Q: The target is the ParE toxin of a type II ParDE toxin-antitoxin system from Negativicutes: MATENSKYQVKIVPTAKKDLRDAAMYIAQDSPANARKFVADVKARINNVLANSPNICLPPRAYPFLAEQGYLRFSVHTNYSALWVWNGSVIEIHRILHNKRNWTIIMGGPEGIEEIELSE

The starting design is a 69-residue minibinder: MPLADQLVAAAKAGDRAEARRLGKRVVRDFDNFSNEEGIESFNEVLELIHESSPGARRRFYDVMFTADQ

This is the structural model for those sequences.
Amino acid sequence: MATENSKYQVKIVPTAKKDLRDAAMYIAQDSPANARKFVADVKARINNVLANSPNICLPPRAYPFLAEQGYLRFSVHTNYSALWVWNGSVIEIHRILHNKRNWTIIMGGPEGIEEIELSE
Amino acid sequence: MPLADQLVAAAKAGDRAEARRLGKRVVRDFDNFSNEEGIESFNEVLELIHESSPGARRRFYDVMFTADQ
Repeated sequence: MATENSKYQVKIVPTAKKDLRDAAMYIAQDSPANARKFVADVKARINNVLANSPNICLPPRAYPFLAEQGYLRFSVHTNYSALWVWNGSVIEIHRILHNKRNWTIIMGGPEGIEEIELSE
Repeated sequence: MPLADQLVAAAKAGDRAEARRLGKRVVRDFDNFSNEEGIESFNEVLELIHESSPGARRRFYDVMFTADQ
């Protein structure tokens, strides 16, 4: 059943591209076949679901500092989420992260700012 | 010779500069989601690394995908 497709442009920023490579490499340690499928599935969900219906996504409620910056969360695969922002015309995917990772540390929340100063 | 095979051969030969150069190319091509050949090369590199001995796998990842230390 055909519907209107690809209403919005999707831009994947360099950090999200690296996240995808890192996730694929991690999965491939046990199963290169699963890594290959993961890459294909993530790309398909972004192109077929997110690009067509971005307005159904919700902020990451577990991380208020991300929600305050305008981030939205979209499940791209079992246990993986895209963190993205939207200006009404272009979808920018900033990260693709495992759901169980500590996103405060990864995304430079309040602790991340202090950690940067401590690491000199 | 496929890019993935060239990269693994360079890593096995201990040619660090060539392995890093080819690894950067594999990454660049993969990051272009429209580049079907680049996605295939990336997947093939992962397969070839997986088929390597455990010690060799770690060295390949360190040489090919780790940022400069």

Where do the two meet?

A: On a mostly helical face of the target. Binder Phe30, Phe33, Phe42, Leu46, Tyr61 and Phe65 cover a nonpolar patch that includes target Leu20, Ala24 and Met25. Around it, binder Asp31 pairs with target Arg21, and binder Glu40 and Glu47 with target Arg36. Every structure and verdict on binding here is computed from a model, not measured. Each mutant is built on and compared with the reference, the best design so far.

Q: What does D31N do in helix 2?

A: It ranks lower. Binder Asp31 forms a salt bridge with target Arg21 and a backbone hydrogen bond to target Lys17. Asparagine still rests against Lys17, but loses that backbone bond and offers Arg21 only a neutral hydrogen bond. The shapes are similar, which suggests that the charge matters.

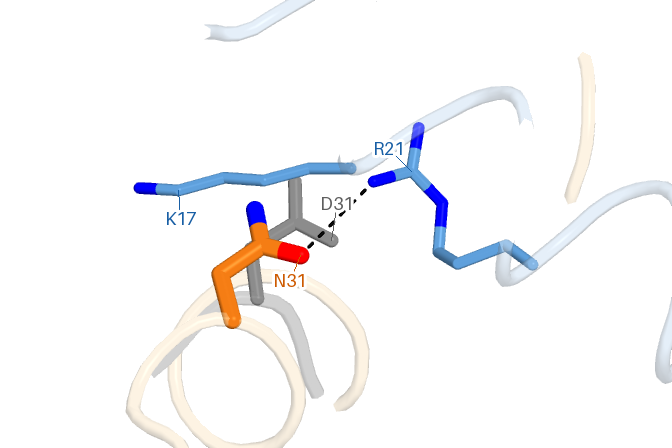
D31N beside target Lys17 and Arg21, with the old side chain gray, the new one orange and target residues blue. These views use one predicted model apiece and draw its polar contacts as dashes; only those that persist from model to model count as bonds in the text.

Q: And H50W, in helix 3?

A: Predicted affinity decreases sharply. Binder His50 lies against target Pro32 and hydrogen-bonds to the backbone of target Gln29. With tryptophan, the binder cannot be placed reliably, perhaps because the larger ring does not fit so near the target's backbone.

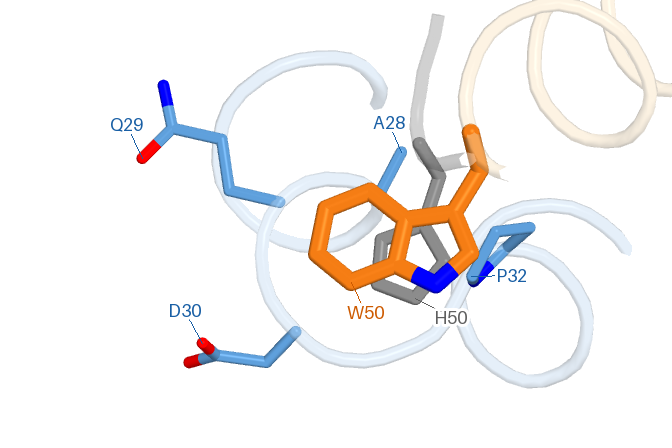
H50W with target Ala28, Gln29, Asp30 and Pro32.

Q: How about E47M, one turn earlier?

A: The modelled interface deteriorates. Methionine keeps binder Glu47's contact with target Pro32 but cannot form its salt bridge with target Arg36. A flexible, neutral chain apparently offers too little in exchange.

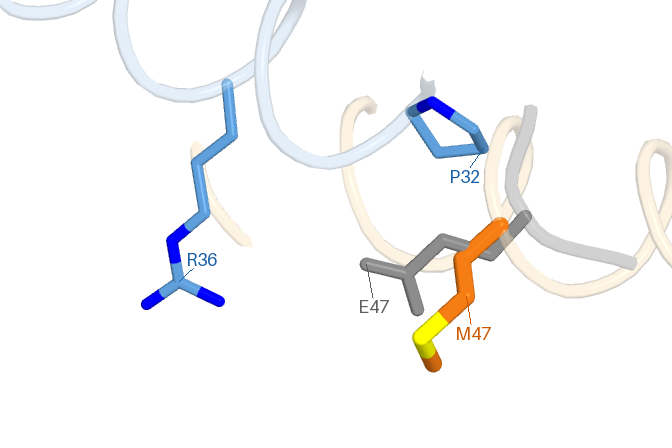
E47M with target Pro32 and Arg36.

Q: What comes of F33L, in the loop between helices 2 and 3?

A: It ranks higher and becomes the reference. Leucine keeps the contact with target Leu20 and the backbone hydrogen bond to target Lys43, but gives up the ring's packing against target Ile12 and Lys43. Binder Ile39 also leaves Lys43. These losses do not explain the gain, though a smaller side chain may let the loop settle more easily.

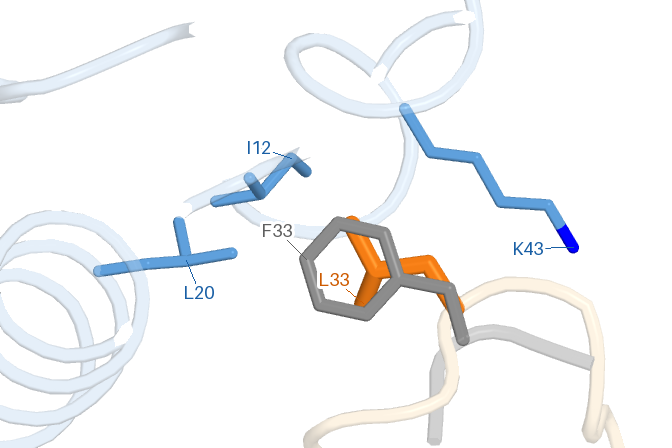
F33L with target Ile12, Leu20 and Lys43.

Q: What if E40Y and L46W come together in helix 3?

A: The mutant ranks far lower, and its placement is uncertain. In the reference, binder Glu40 pairs with target Arg36, while binder Leu46 nestles among target Ala24, Met25 and Ala28. Tyrosine removes a charge and tryptophan may overfill that shallow patch, but their effects cannot be separated.

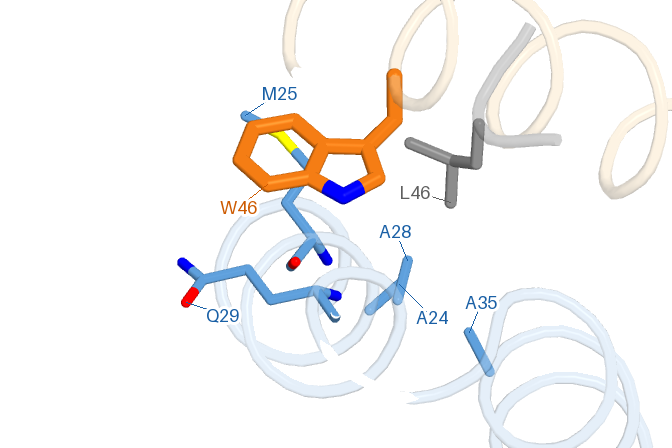
L46W with target Ala24, Met25, Ala28, Gln29 and Ala35.

Q: And S41Q with E44R, on the same helix?

A: Predicted affinity increases, and both edits join the reference. Binder position 41 has no lasting contact with the target as serine or glutamine, and position 44 only grazes target Arg36 with either charge. The contacts explain neither the gain nor which edit supplies it. Glutamine generally suits a helix better than serine, so the effect could be internal to the binder.

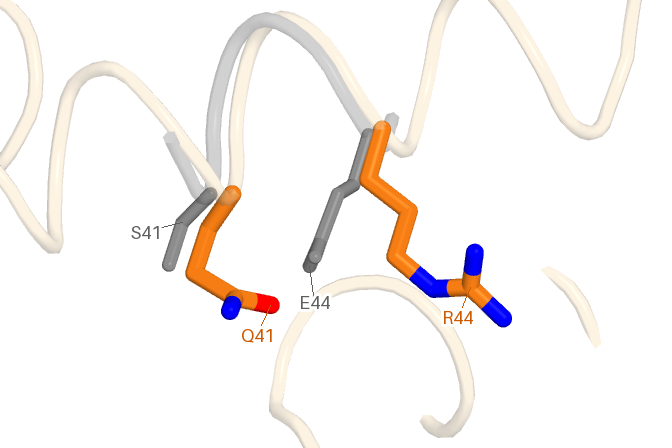
E44R and S41Q, with no target residue close enough to be drawn.

Q: How does E47R fare alongside H50S?

A: The modelled interface deteriorates badly, leaving no dependable binding arrangement. In the reference, binder Glu47 pairs with target Arg36, His50 now hydrogen-bonds to the backbone of target Ala28, and both touch target Pro32. Arginine may repel Arg36, and serine may be too short to replace histidine. Either could be responsible.

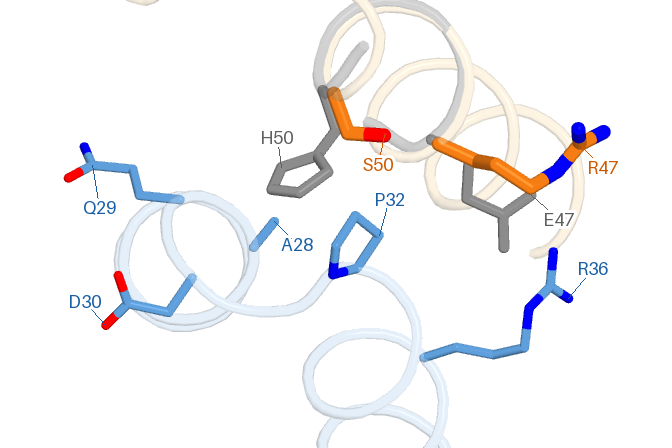
H50S and E47R laid onto the earlier design's pose, with target Ala28, Gln29, Asp30, Pro32 and Arg36.

Q: What about D31E with R44W?

A: This pair ranks far lower, with no convincing fit to the target. Binder Asp31 engages target Lys17 and Arg21 closely, whereas binder Arg44 merely brushes target Arg36. That makes the longer acid the likelier cause, although this mutant alone cannot clear the tryptophan.

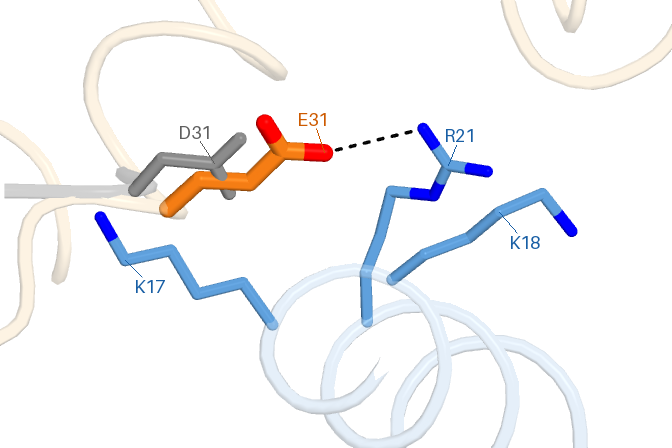
D31E with target Lys17, Lys18 and Arg21.

Q: Where does E47W rank?

A: About level with the reference, so binder Glu47 stays. Like methionine, tryptophan keeps the contact with target Pro32 and loses the salt bridge to target Arg36. Aromatic rings often sit well against proline, which may make up the difference here.

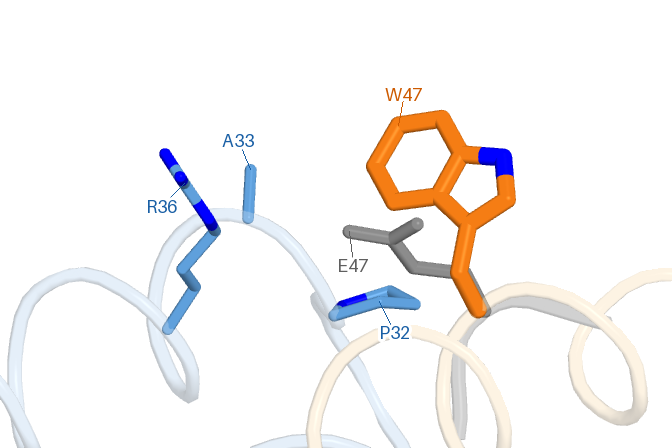
E47W with target Pro32, Ala33 and Arg36.

Q: What happens with F42L in helix 3?

A: Predicted affinity decreases steeply. Binder Phe42 lies against target Arg21 and Ala24, and with leucine the model finds no trustworthy placement. Both residues are nonpolar, so the ring's reach or flat face is probably what this spot needs.

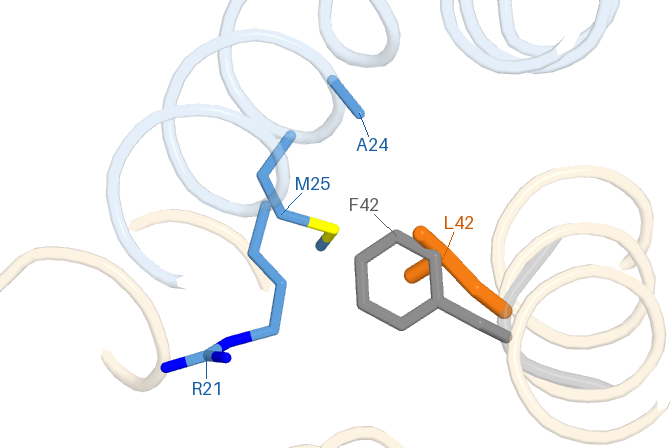
F42L with target Arg21, Ala24 and Met25.

Q: And V26I with D31Y, both in helix 2?

A: The mutant ranks lower. Binder position 26 makes no consistent target contact either way. Tyr31 leans on target Lys17 and Lys18, but lacks aspartate's backbone bond to Lys17 and salt bridge to target Arg21. Elsewhere, binder Tyr61 reaches target Gln29, and binder Met64 gains a backbone hydrogen bond to Arg21 and packing against target Met25. These may partly offset the lost charge pair, though neither edit is isolated.

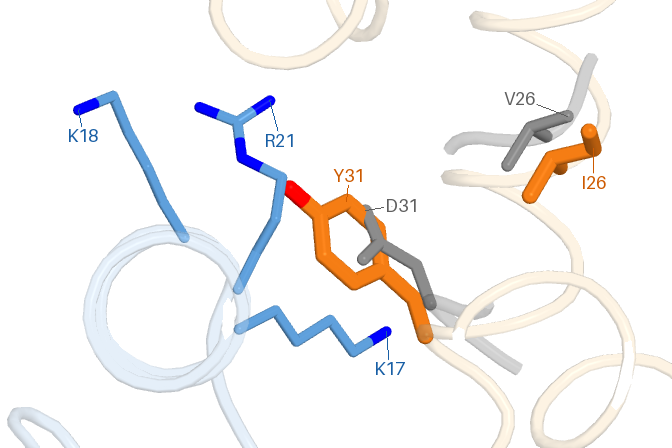
D31Y and V26I with target Lys17, Lys18 and Arg21.

Q: What does E47F give?

A: Predicted affinity is essentially unchanged, and the reference stands. Phenylalanine touches target Pro32, as glutamate does, but cannot pair with target Arg36. This echoes tryptophan and supports the idea that a ring compensates where methionine does not.

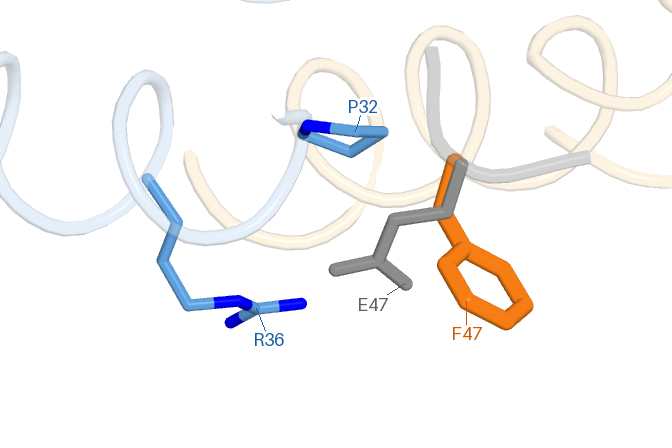
E47F with target Pro32 and Arg36.

Q: How about N43E, in helix 3?

A: The modelled interface deteriorates greatly. Binder Asn43 rests against target Arg36, and glutamate adds a salt bridge to that contact, but binder Glu47 loses its own. With binder Glu40 also nearby, another acid may crowd too much negative charge around one arginine. A new salt bridge need not be a net gain.

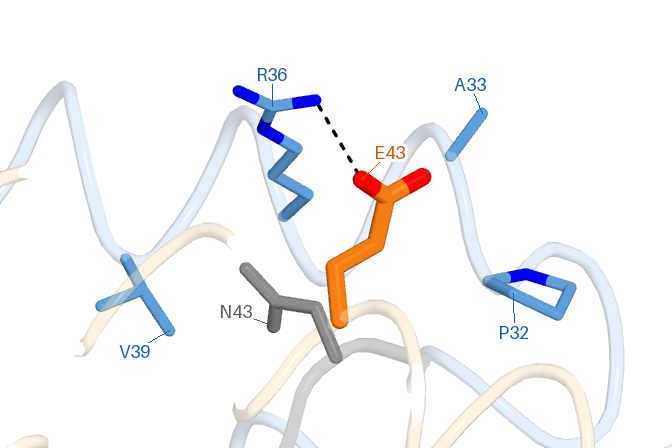
N43E with target Pro32, Ala33, Arg36 and Val39.

Q: What does D31E do by itself?

A: It ranks far lower. Glutamate still touches target Lys17, but loses the backbone bond there, along with the packing and salt bridge to target Arg21. So this edit is damaging even without R44W. The charge is unchanged, which suggests that aspartate's shorter reach is needed to position it.

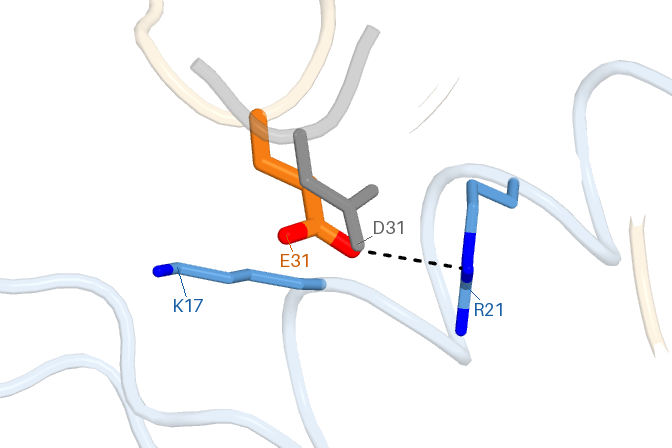
D31E with target Lys17 and Arg21.

Q: And R44N?

A: The ranking holds about steady, so binder Arg44 remains. Asparagine turns a glancing contact with target Arg36 into a hydrogen bond. At the edge of an interface, where water competes, such a bond may be worth little.

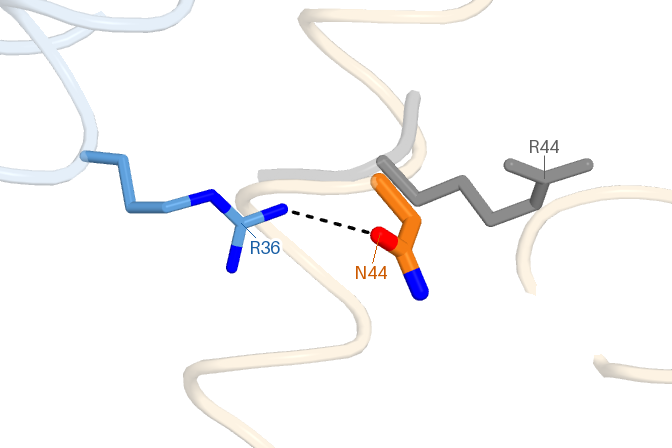
R44N with target Arg36.

Q: What follows from F65A, in helix 4?

A: The modelled interface improves, making this the reference. Binder Phe65 lies on target Met25, whereas alanine only skims target Lys18. Binder Phe42 and Met64 now pack against Met25, and binder Tyr61 against target Gln29. Removing the ring seems to let these side chains close in on the target.

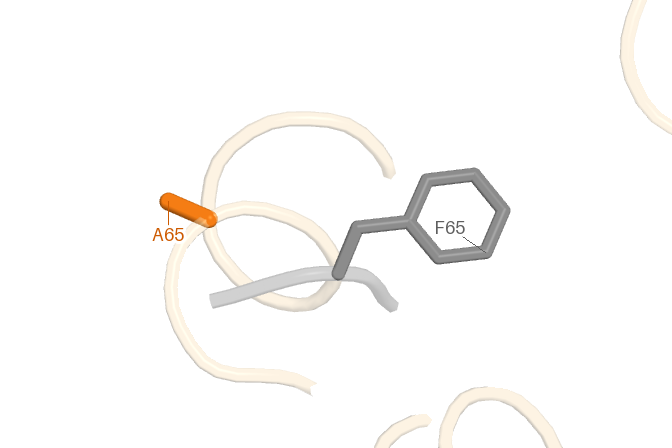
F65A, with the old binder laid onto the new pose and no target residue close enough to be drawn.

Q: How does D31W fare?

A: Predicted affinity decreases heavily, and the binder has no well-defined position. Tryptophan cannot reproduce binder Asp31's salt bridge with target Arg21, and its bulk may also disturb the backbone bond to target Lys17.

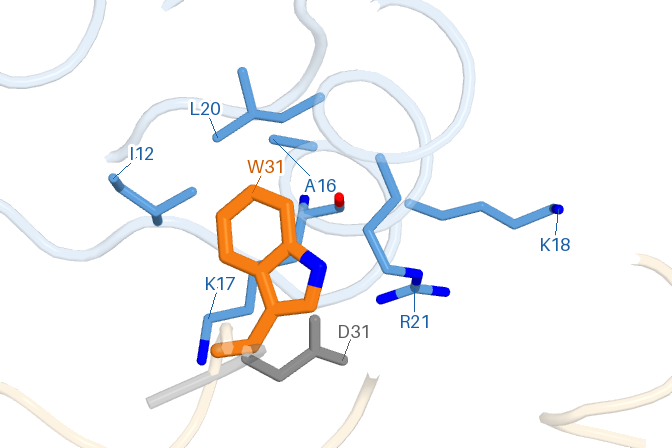
D31W laid onto the earlier design's pose, with target Ile12, Ala16, Lys17, Lys18, Leu20 and Arg21.

Q: And N43H?

A: It ranks about the same and is not carried forward. Histidine keeps asparagine's contact with target Arg36 and adds target Val39, while binder Ile39 regains target Lys43. However, binder Leu46 leaves target Ala24, and binder Tyr61 loses a hydrogen bond to the backbone of target Met25. The gains and losses appear to cancel.

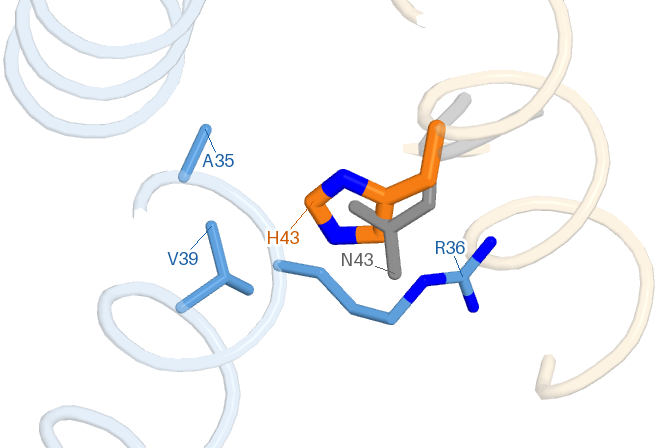
N43H with target Ala35, Arg36 and Val39.

Q: Which design ranks highest overall?

A: The one carrying F33L, S41Q, E44R and F65A: MPLADQLVAAAKAGDRAEARRLGKRVVRDFDNLSNEEGIEQFNRVLELIHESSPGARRRFYDVMATADQ

It ranks far higher than the start, and its interface is predicted with confidence. In this model, binder Leu33 touches both Ile12 and Leu20 of the target. Salt bridges also join binder Glu36 to target Lys43, and binder Asp68 to target Arg21.

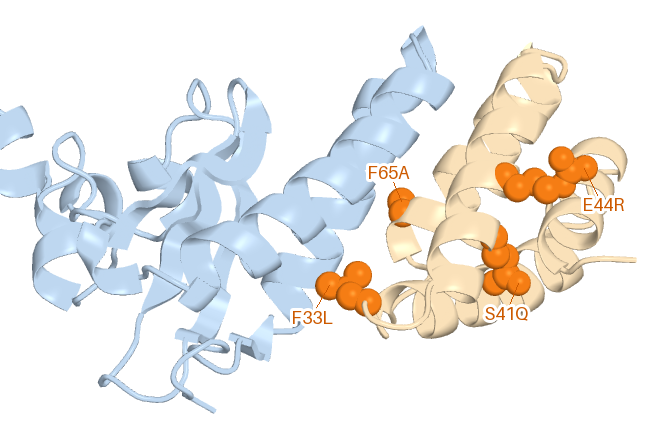
The whole final complex, with the target pale blue, the binder pale orange and side chains that differ from the start as orange spheres.

Q: What does this target want from a binder?

A: The predictions favor a nonpolar center bordered by carefully placed acids. Binder Phe30, Leu33, Phe42, Leu46, Tyr61 and Met64 cover the target's helix from Leu20 to Gln29. Position 42 prefers its ring to leucine, while leucine at 33 and alanine at 65 both outrank phenylalanine.

At the border, they favor aspartate at binder position 31, facing target Lys17 and Arg21, over every replacement tried. Histidine at 50 suits the backbone near target Pro32, and position 47 accepts glutamate or an aromatic ring. Position 43 takes asparagine or histidine, and 44 arginine or asparagine. Glu40 and Leu46 are reasonable to keep, although they change only as a pair.

The predictions argue against a longer or neutral side chain at 31, tryptophan at 50, methionine at 47, and an extra acid at 43 beside target Arg36.